User: The target is the flagellar protein FliJ from Planctomycetaceae.

Target sequence: MSFKFRLESLLTYRRFQLDQCRQLMAEVMRDRANCEDSIGKLQSERDSSLETMRSENSSGQINVRRMASLRYDVSQLDRNKRELMSRIARYEHQLQLCRQAVQQADAAVKTLERLKEKQQKVDEAKQLKKSEIDLQDAWAAVNLRS

Starting minibinder: MSRLEIKLKIIPKFIEGMRFEFEFIYSIVTDDFEDMDDDDDDDDDDDDDDDDDDDDEKRRIWARFLASAMTSLFRILMRLMADFFATR

In silico complex, binder last:
Amino acid sequence: MSFKFRLESLLTYRRFQLDQCRQLMAEVMRDRANCEDSIGKLQSERDSSLETMRSENSSGQINVRRMASLRYDVSQLDRNKRELMSRIARYEHQLQLCRQAVQQADAAVKTLERLKEKQQKVDEAKQLKKSEIDLQDAWAAVNLRS
Amino acid sequence: MSRLEIKLKIIPKFIEGMRFEFEFIYSIVTDDFEDMDDDDDDDDDDDDDDDDDDDDEKRRIWARFLASAMTSLFRILMRLMADFFATR
Repeated sequence: MSFKFRLESLLTYRRFQLDQCRQLMAEVMRDRANCEDSIGKLQSERDSSLETMRSENSSGQINVRRMASLRYDVSQLDRNKRELMSRIARYEHQLQLCRQAVQQADAAVKTLERLKEKQQKVDEAKQLKKSEIDLQDAWAAVNLRS
Repeated sequence: MSRLEIKLKIIPKFIEGMRFEFEFIYSIVTDDFEDMDDDDDDDDDDDDDDDDDDDDEKRRIWARFLASAMTSLFRILMRLMADFFATR
């Protein structure tokens, strides 16, 4: 006779909830990674613009209009970089909340899994006891025959 | 599907499921609790009933524990939802 856990459908649903929390966390992690990549690109562009400005300055012939344009570009890159850093801080806060959600969902799954395991052990002990009694009864029947 | 659409799809679906789950757990708890009753003080029959070792007390403890976990998770998800809308 096979063991039936009365809360099996609830356990299945709790596992689904945990999976949903993990997927949500993975999406926030991807957003943060993309934002970090964008910051890296902005830093490279900024470094390139600064090197161009240094090269122009050392040539002895300064184009005032081009230097002003380069300074404007660096200023815009710095502004965009600060905006992306602000987004990363918000993503990190969201990830903290996602971790808490995963922890709570995981705890709920583990609670039901422990309950199922306990009930299985009780059922297994009952089945062993029944088998032992059946063997004793069979032995007695054989011995009474004679 | 965009990442924002995924986030906005997951949380509402999860919240709807939590509401149905609350009602399901509550139904299980109330059915078992009413069957156990027998704690009435003016009851005139001292039924000696409860020896079926069904662990009804354990069921009530588990139901309260399961409901508590749902409340905590719900609060966290609502905070996440608010934060997603605030960053738009």

Reply: Every structure and effect discussed here is predicted, and none rests on a binding measurement.

User: What does R79E do in the binder's helix 4?

Reply: It is predicted to be tolerated, with no gain, so the starting design remains the parent. Both R79 and E79 rest against target L97, which suggests that this contact uses the side chain's hydrocarbon stem and depends little on its charge.

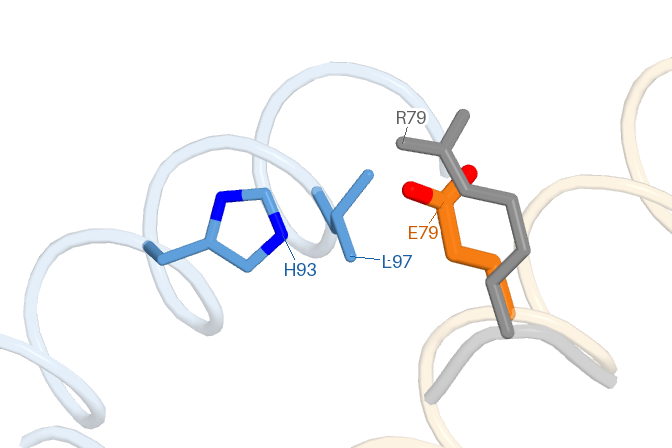
R79E near target H93 and L97, with the old side chain gray, the new one orange and target residues blue. These views use one predicted model apiece and draw its polar contacts as dashes; the description keeps to bonds found in a majority of the models.

User: And F84Q, further along that helix?

Reply: This variant comes out behind in the prediction and is dropped. F84 lies against target L24, V28 and Q94, whereas with glutamine the binder cannot be placed reliably. A polar amide is probably a poor substitute for a ring covering two hydrophobic residues.

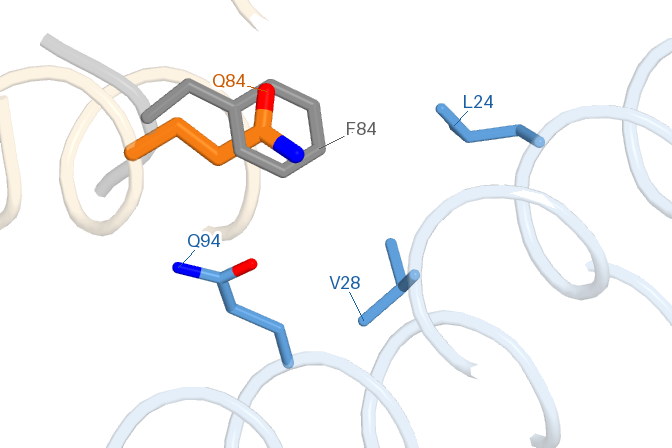
F84Q beside target L24, V28 and Q94.

User: How does I25D in helix 2 fare?

Reply: It comes out level with the parent and is not kept. I25 touches target L10, while aspartate finds no lasting partner. Binder V29 gains a contact with target L7, which may offset the lost hydrophobic packing.

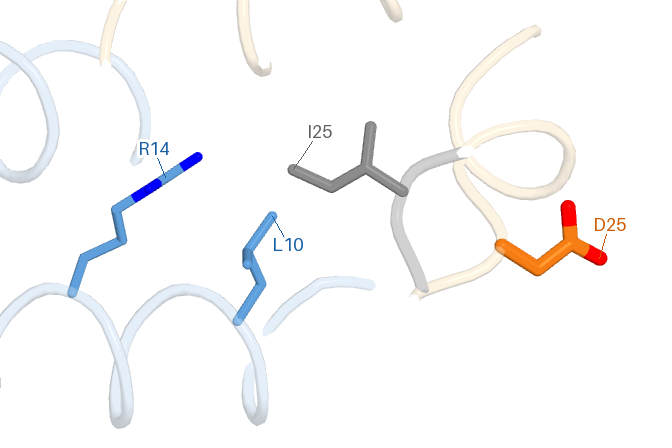
I25D with target L10 and R14.

User: What about K58E+W62V+S72K, all in helix 4?

Reply: The combination is predicted to be advantageous and becomes the parent. K58 has no stable target contact, but E58 forms a salt bridge with target K118. The smaller V62 meets target T111 where W62 meets L115, and position 72 stays against target Q104. Elsewhere, binder I10, F24 and F65 pick up target Q23, L7 and A107, respectively, while binder I25 loses target L10. The new charge pair plausibly helps, but no mutation is tested alone.

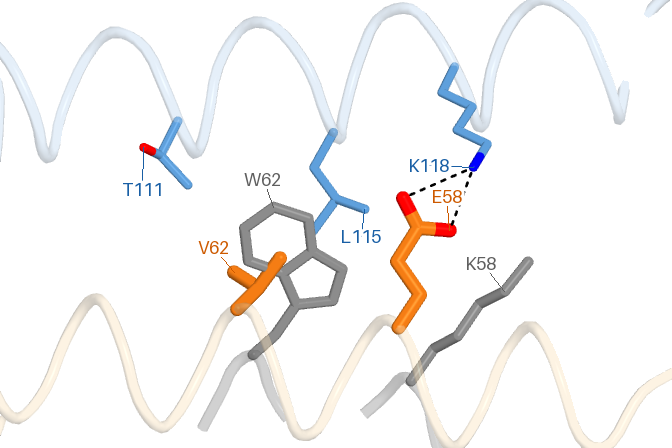
W62V and K58E with target T111, L115 and K118.

User: What happens with F20K in helix 2?

Reply: The prediction is essentially unchanged, and the parent stays. Neither side chain engages the target steadily here. Binder E58 and V62 gain contacts with target L115, to no evident benefit.

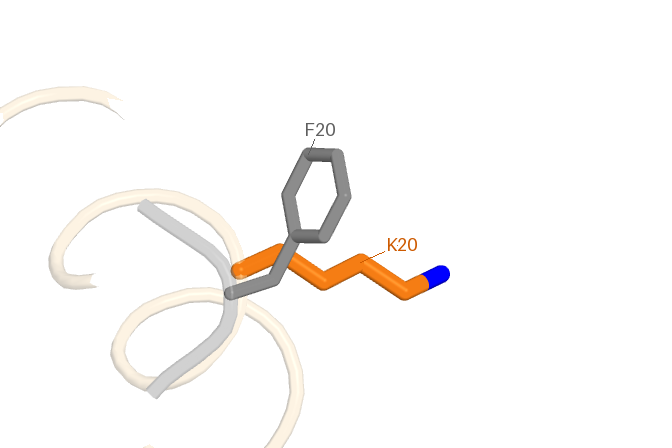
F20K, with no target residue close enough to draw.

User: And E21Q+F24V in the same helix?

Reply: This pair comes out ahead in the prediction and is carried forward. Q21 keeps the glutamate's packing against target L10, Y13 and R14, with a hydrogen bond to R14 replacing the salt bridge. V24 gives up the ring's contacts with target L7 and L10. Binder I28 now reaches target L7, and binder F14 loses target C21. These contacts do not readily explain the gain, and neither mutation can be credited separately.

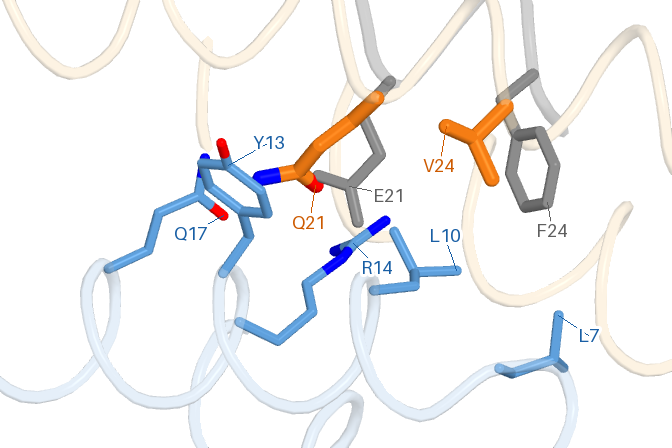
E21Q+F24V with target L7, L10, Y13, R14 and Q17.

User: How does R3D+L66Q compare?

Reply: It is predicted to be tolerated, without displacing the parent. In helix 1, R3 forms salt bridges with target E27 and D31, though it sits near the positive R30. D3 loses those bridges and puts a negative charge beside target D31. In helix 4, L66 packs against target A108 and L112 and makes a backbone hydrogen bond to R14. Q66 touches target L10 and L112 and hydrogen bonds to R14 and the A108 backbone. A loss at one site may cancel a gain at the other.

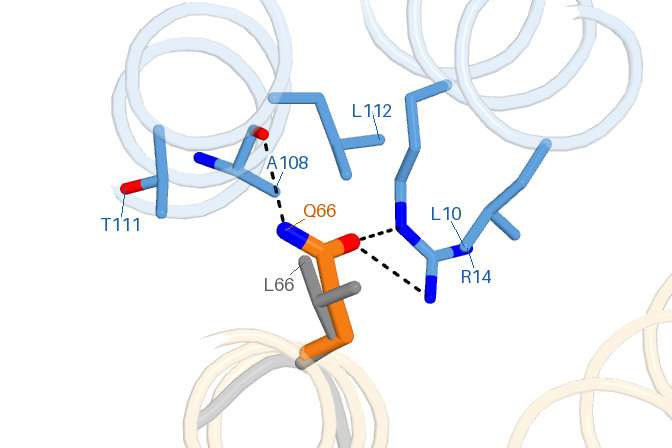
L66Q among target L10, R14, A108, T111 and L112.

User: What does the loop mutation D37E do?

Reply: It makes little difference in the prediction and is left out. D37 has a salt bridge with target K4 that E37 does not maintain, so this pairing seems dispensable.

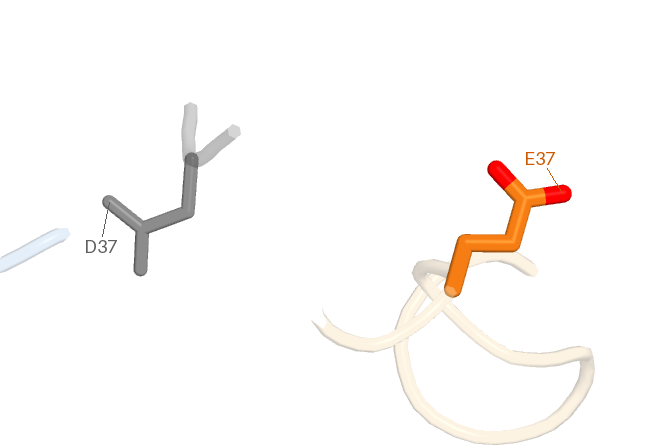
D37E, with the old binder laid onto the new pose and no target residue near enough to draw.

User: And F33L in helix 3?

Reply: Leucine is predicted to be tolerated, though the parent keeps F33. Both side chains lean on target R6, so that contact apparently needs no aromatic ring.

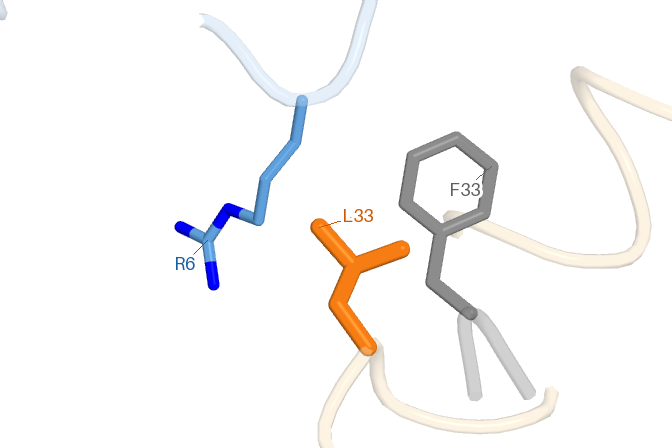
F33L beside target R6, with the old binder laid onto the new pose.

User: What about F33Y?

Reply: The variant and parent come out about even, so nothing changes. Tyrosine adds a hydroxyl and only grazes target R6, suggesting that the phenylalanine's closer packing contributes little.

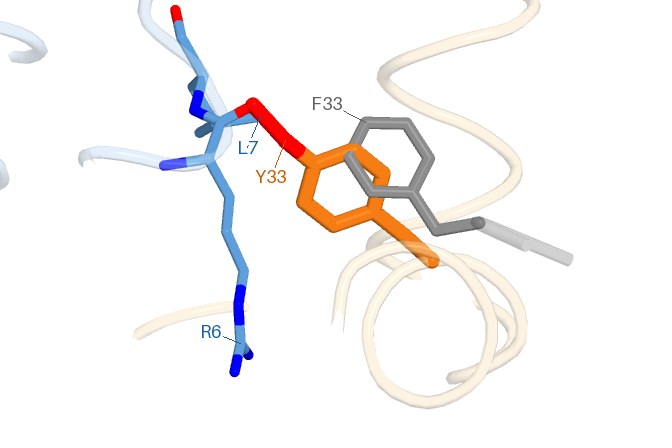
F33Y near target R6 and L7.

User: How does K7R+F33W fare?

Reply: It is predicted to be damaging and is discarded. K7, in helix 1, lies along target L24 and E27 and forms a salt bridge with D31. R7 holds none of these contacts despite its equal charge, and W33 loses target R6. The tolerance of other residues at position 33 casts suspicion on K7R, but the bulky tryptophan could also be responsible.

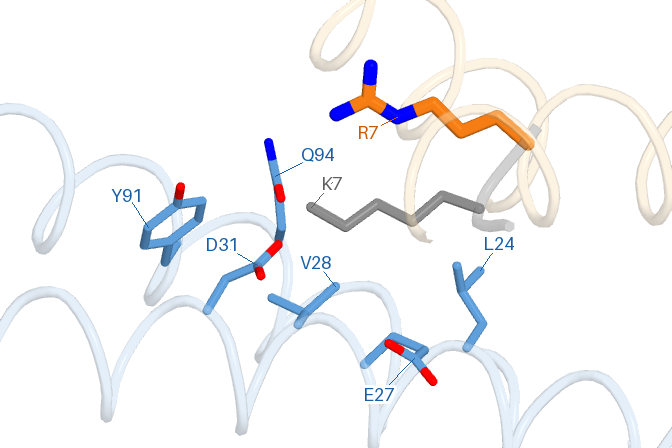
K7R with target L24, E27, V28, D31, Y91 and Q94.

User: And M18G+D47R+F65I?

Reply: These come out behind in the prediction, so the parent stands. Positions 18, in helix 2, and 47, in a loop, have no steady target contact before or after. In helix 4, I65 keeps the ring's contact with target T111 but loses A107. The binder also shifts, and its M36 meets target L7. Reduced packing or a helix loosened by glycine could contribute, but the mutations' effects cannot be separated.

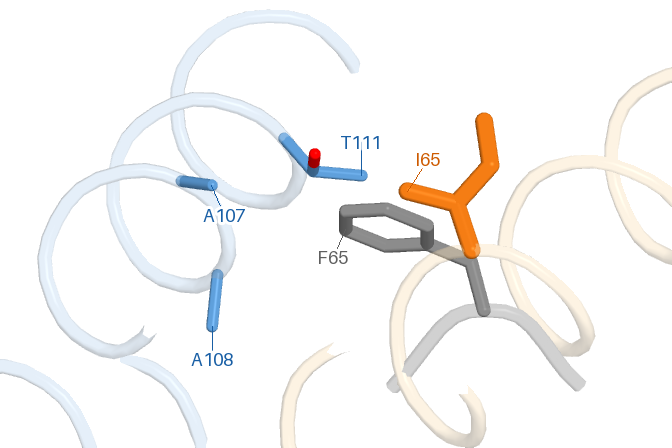
F65I near target A107, A108 and T111.

User: What does I76L do in helix 4?

Reply: It is predicted to be severely damaging and is rejected. I76 nestles among target L97, Q100 and A101, while the leucine variant has no dependable bound arrangement. The two residues are equal in size and similarly hydrophobic, so the site probably depends on where the side chain branches.

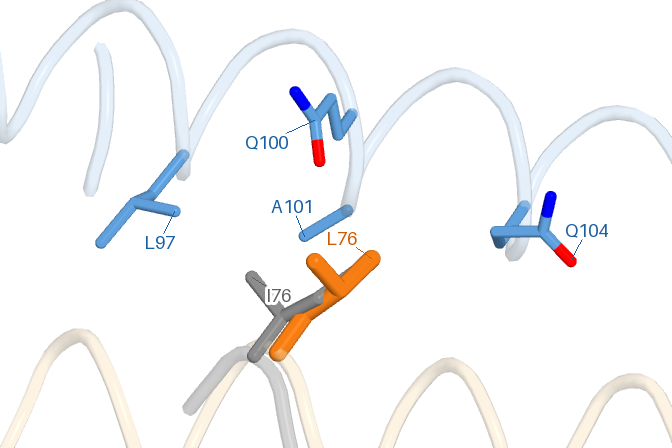
I76L among target L97, Q100, A101 and Q104.

User: What about Q21N in helix 2?

Reply: This mutation is predicted to be neutral, and Q21 stays. The shorter amide retains target Y13 and the hydrogen bond to R14, but no longer packs against L10 or R14. Binder F33 also loses target R6. The retained contacts may be sufficient here.

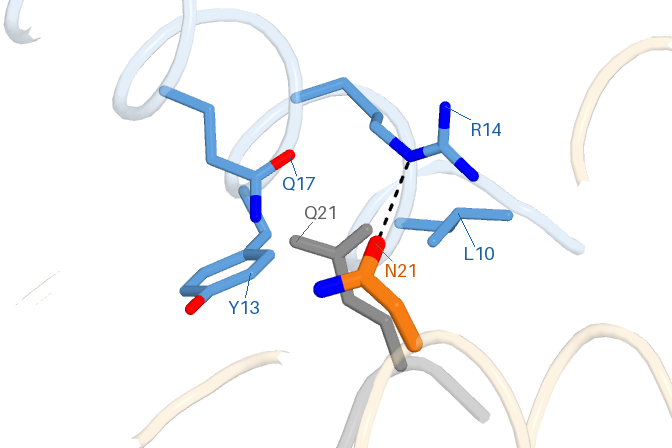
Q21N with target L10, Y13, R14 and Q17.

User: And L73N in helix 4?

Reply: It falls far behind in the prediction and is not kept. L73 touches target C21 and A101, bridging two stretches distant in sequence. With asparagine, no convincing placement emerges. Burying an amide against these nonpolar side chains is probably costly.

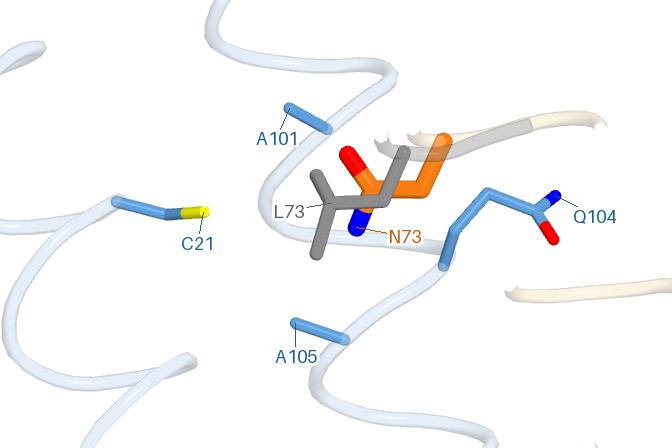
L73N near target C21, A101, Q104 and A105.

User: How does D83K in that helix compare?

Reply: The predicted damage is large, so D83 remains. Aspartate sits against target Q94, whereas the lysine variant's position on the target is uncertain. Target R90 is nearby and pairs with D83 in the starting design, making charge repulsion a plausible cause.

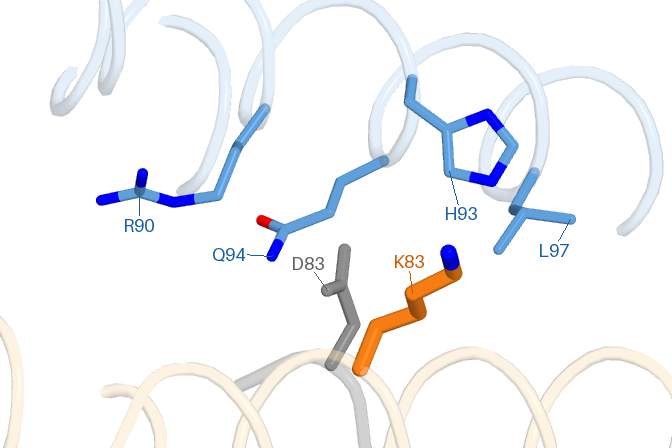
D83K with target R90, H93, Q94 and L97.

User: What happens with I28Y in helix 2?

Reply: Tyrosine comes out ahead in the prediction, giving a new parent. Both residues contact target L7, and binder T87 loses its contact with target R90. The broader ring may cover the leucine better, though the contacts alone do not establish why it helps.

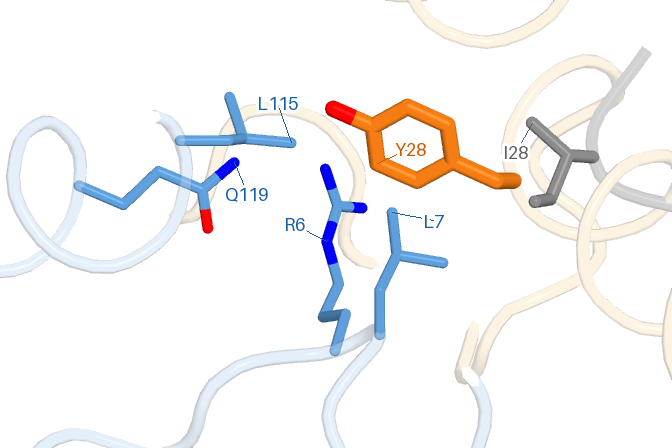
I28Y with target R6, L7, L115 and Q119.

User: And F14I in helix 1?

Reply: It is predicted to be advantageous and joins the parent. I14 preserves the ring's packing against target Q17, Q20 and C21 and adds backbone hydrogen bonds to Y13 and Q17. Binder K13 gains target F16 and Q20, and binder L66 settles against target R14. Meanwhile, binder K7, F20 and Q21 lose packing with target E27, Y13 and R14, respectively. The smaller side chain may let the backbone approach more closely.

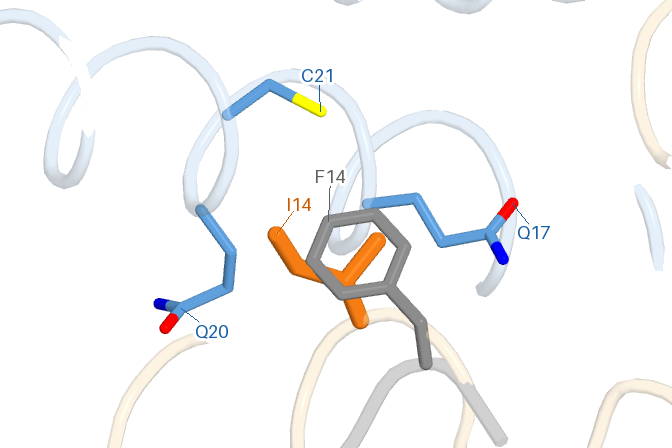
F14I beside target Q17, Q20 and C21.

User: What does F33L do on this parent?

Reply: It is again predicted to be tolerated and is not adopted. Leucine now only brushes target R6, where phenylalanine rests against it, consistent with a minor role for this contact.

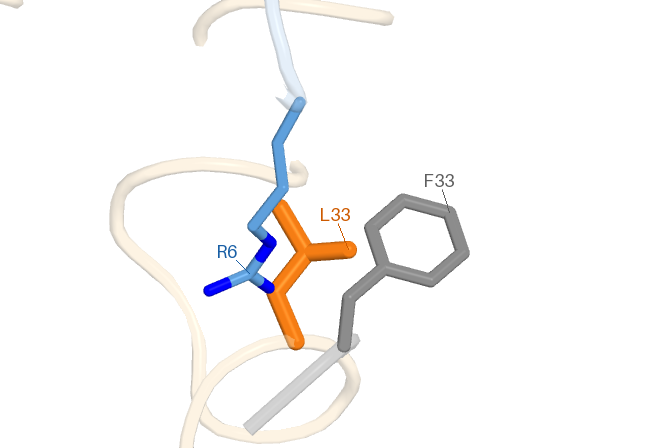
F33L near target R6.

User: Which design is best overall?

Reply: The one carrying F14I+E21Q+F24V+I28Y+K58E+W62V+S72K. It comes out far ahead of the start in the prediction, and its interface is modelled with confidence.

Its sequence: MSRLEIKLKIIPKIIEGMRFQFEVIYSYVTDDFEDMDDDDDDDDDDDDDDDDDDDDEERRIVARFLASAMTKLFRILMRLMADFFATR

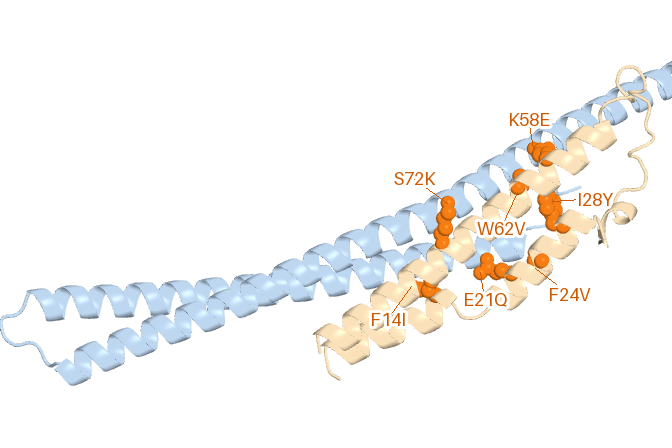
The final complex, with the target pale blue, the binder pale orange and side chains that differ from the start as orange spheres.

User: What does this target want from a binder?

Reply: The predictions favor a closely fitting hydrophobic face on helix 4: L73 against target A101, I76 against target L97, Q100 and A101, and F84 over target L24 and V28. Binder L80 shares this face but is never varied. Beside it, they favor aspartate over lysine at binder position 83, near target R90.

On helices 1 and 2, they favor isoleucine at 14 against target Q17, Q20 and C21, and tyrosine at 28 on target L7, each supported by a single mutation. An amide at binder position 21 for target R14, K7 for target D31, E58 for target K118 and F65 for target A107 and T111 also fit, though their support comes mainly from combined mutations.

Binder positions 20, 25, 33, 37 and 79 accept the single mutations tried. The predictions argue against polar amides at 73 or 84, a positive charge at 83, and even the seemingly conservative change from isoleucine to leucine at 76.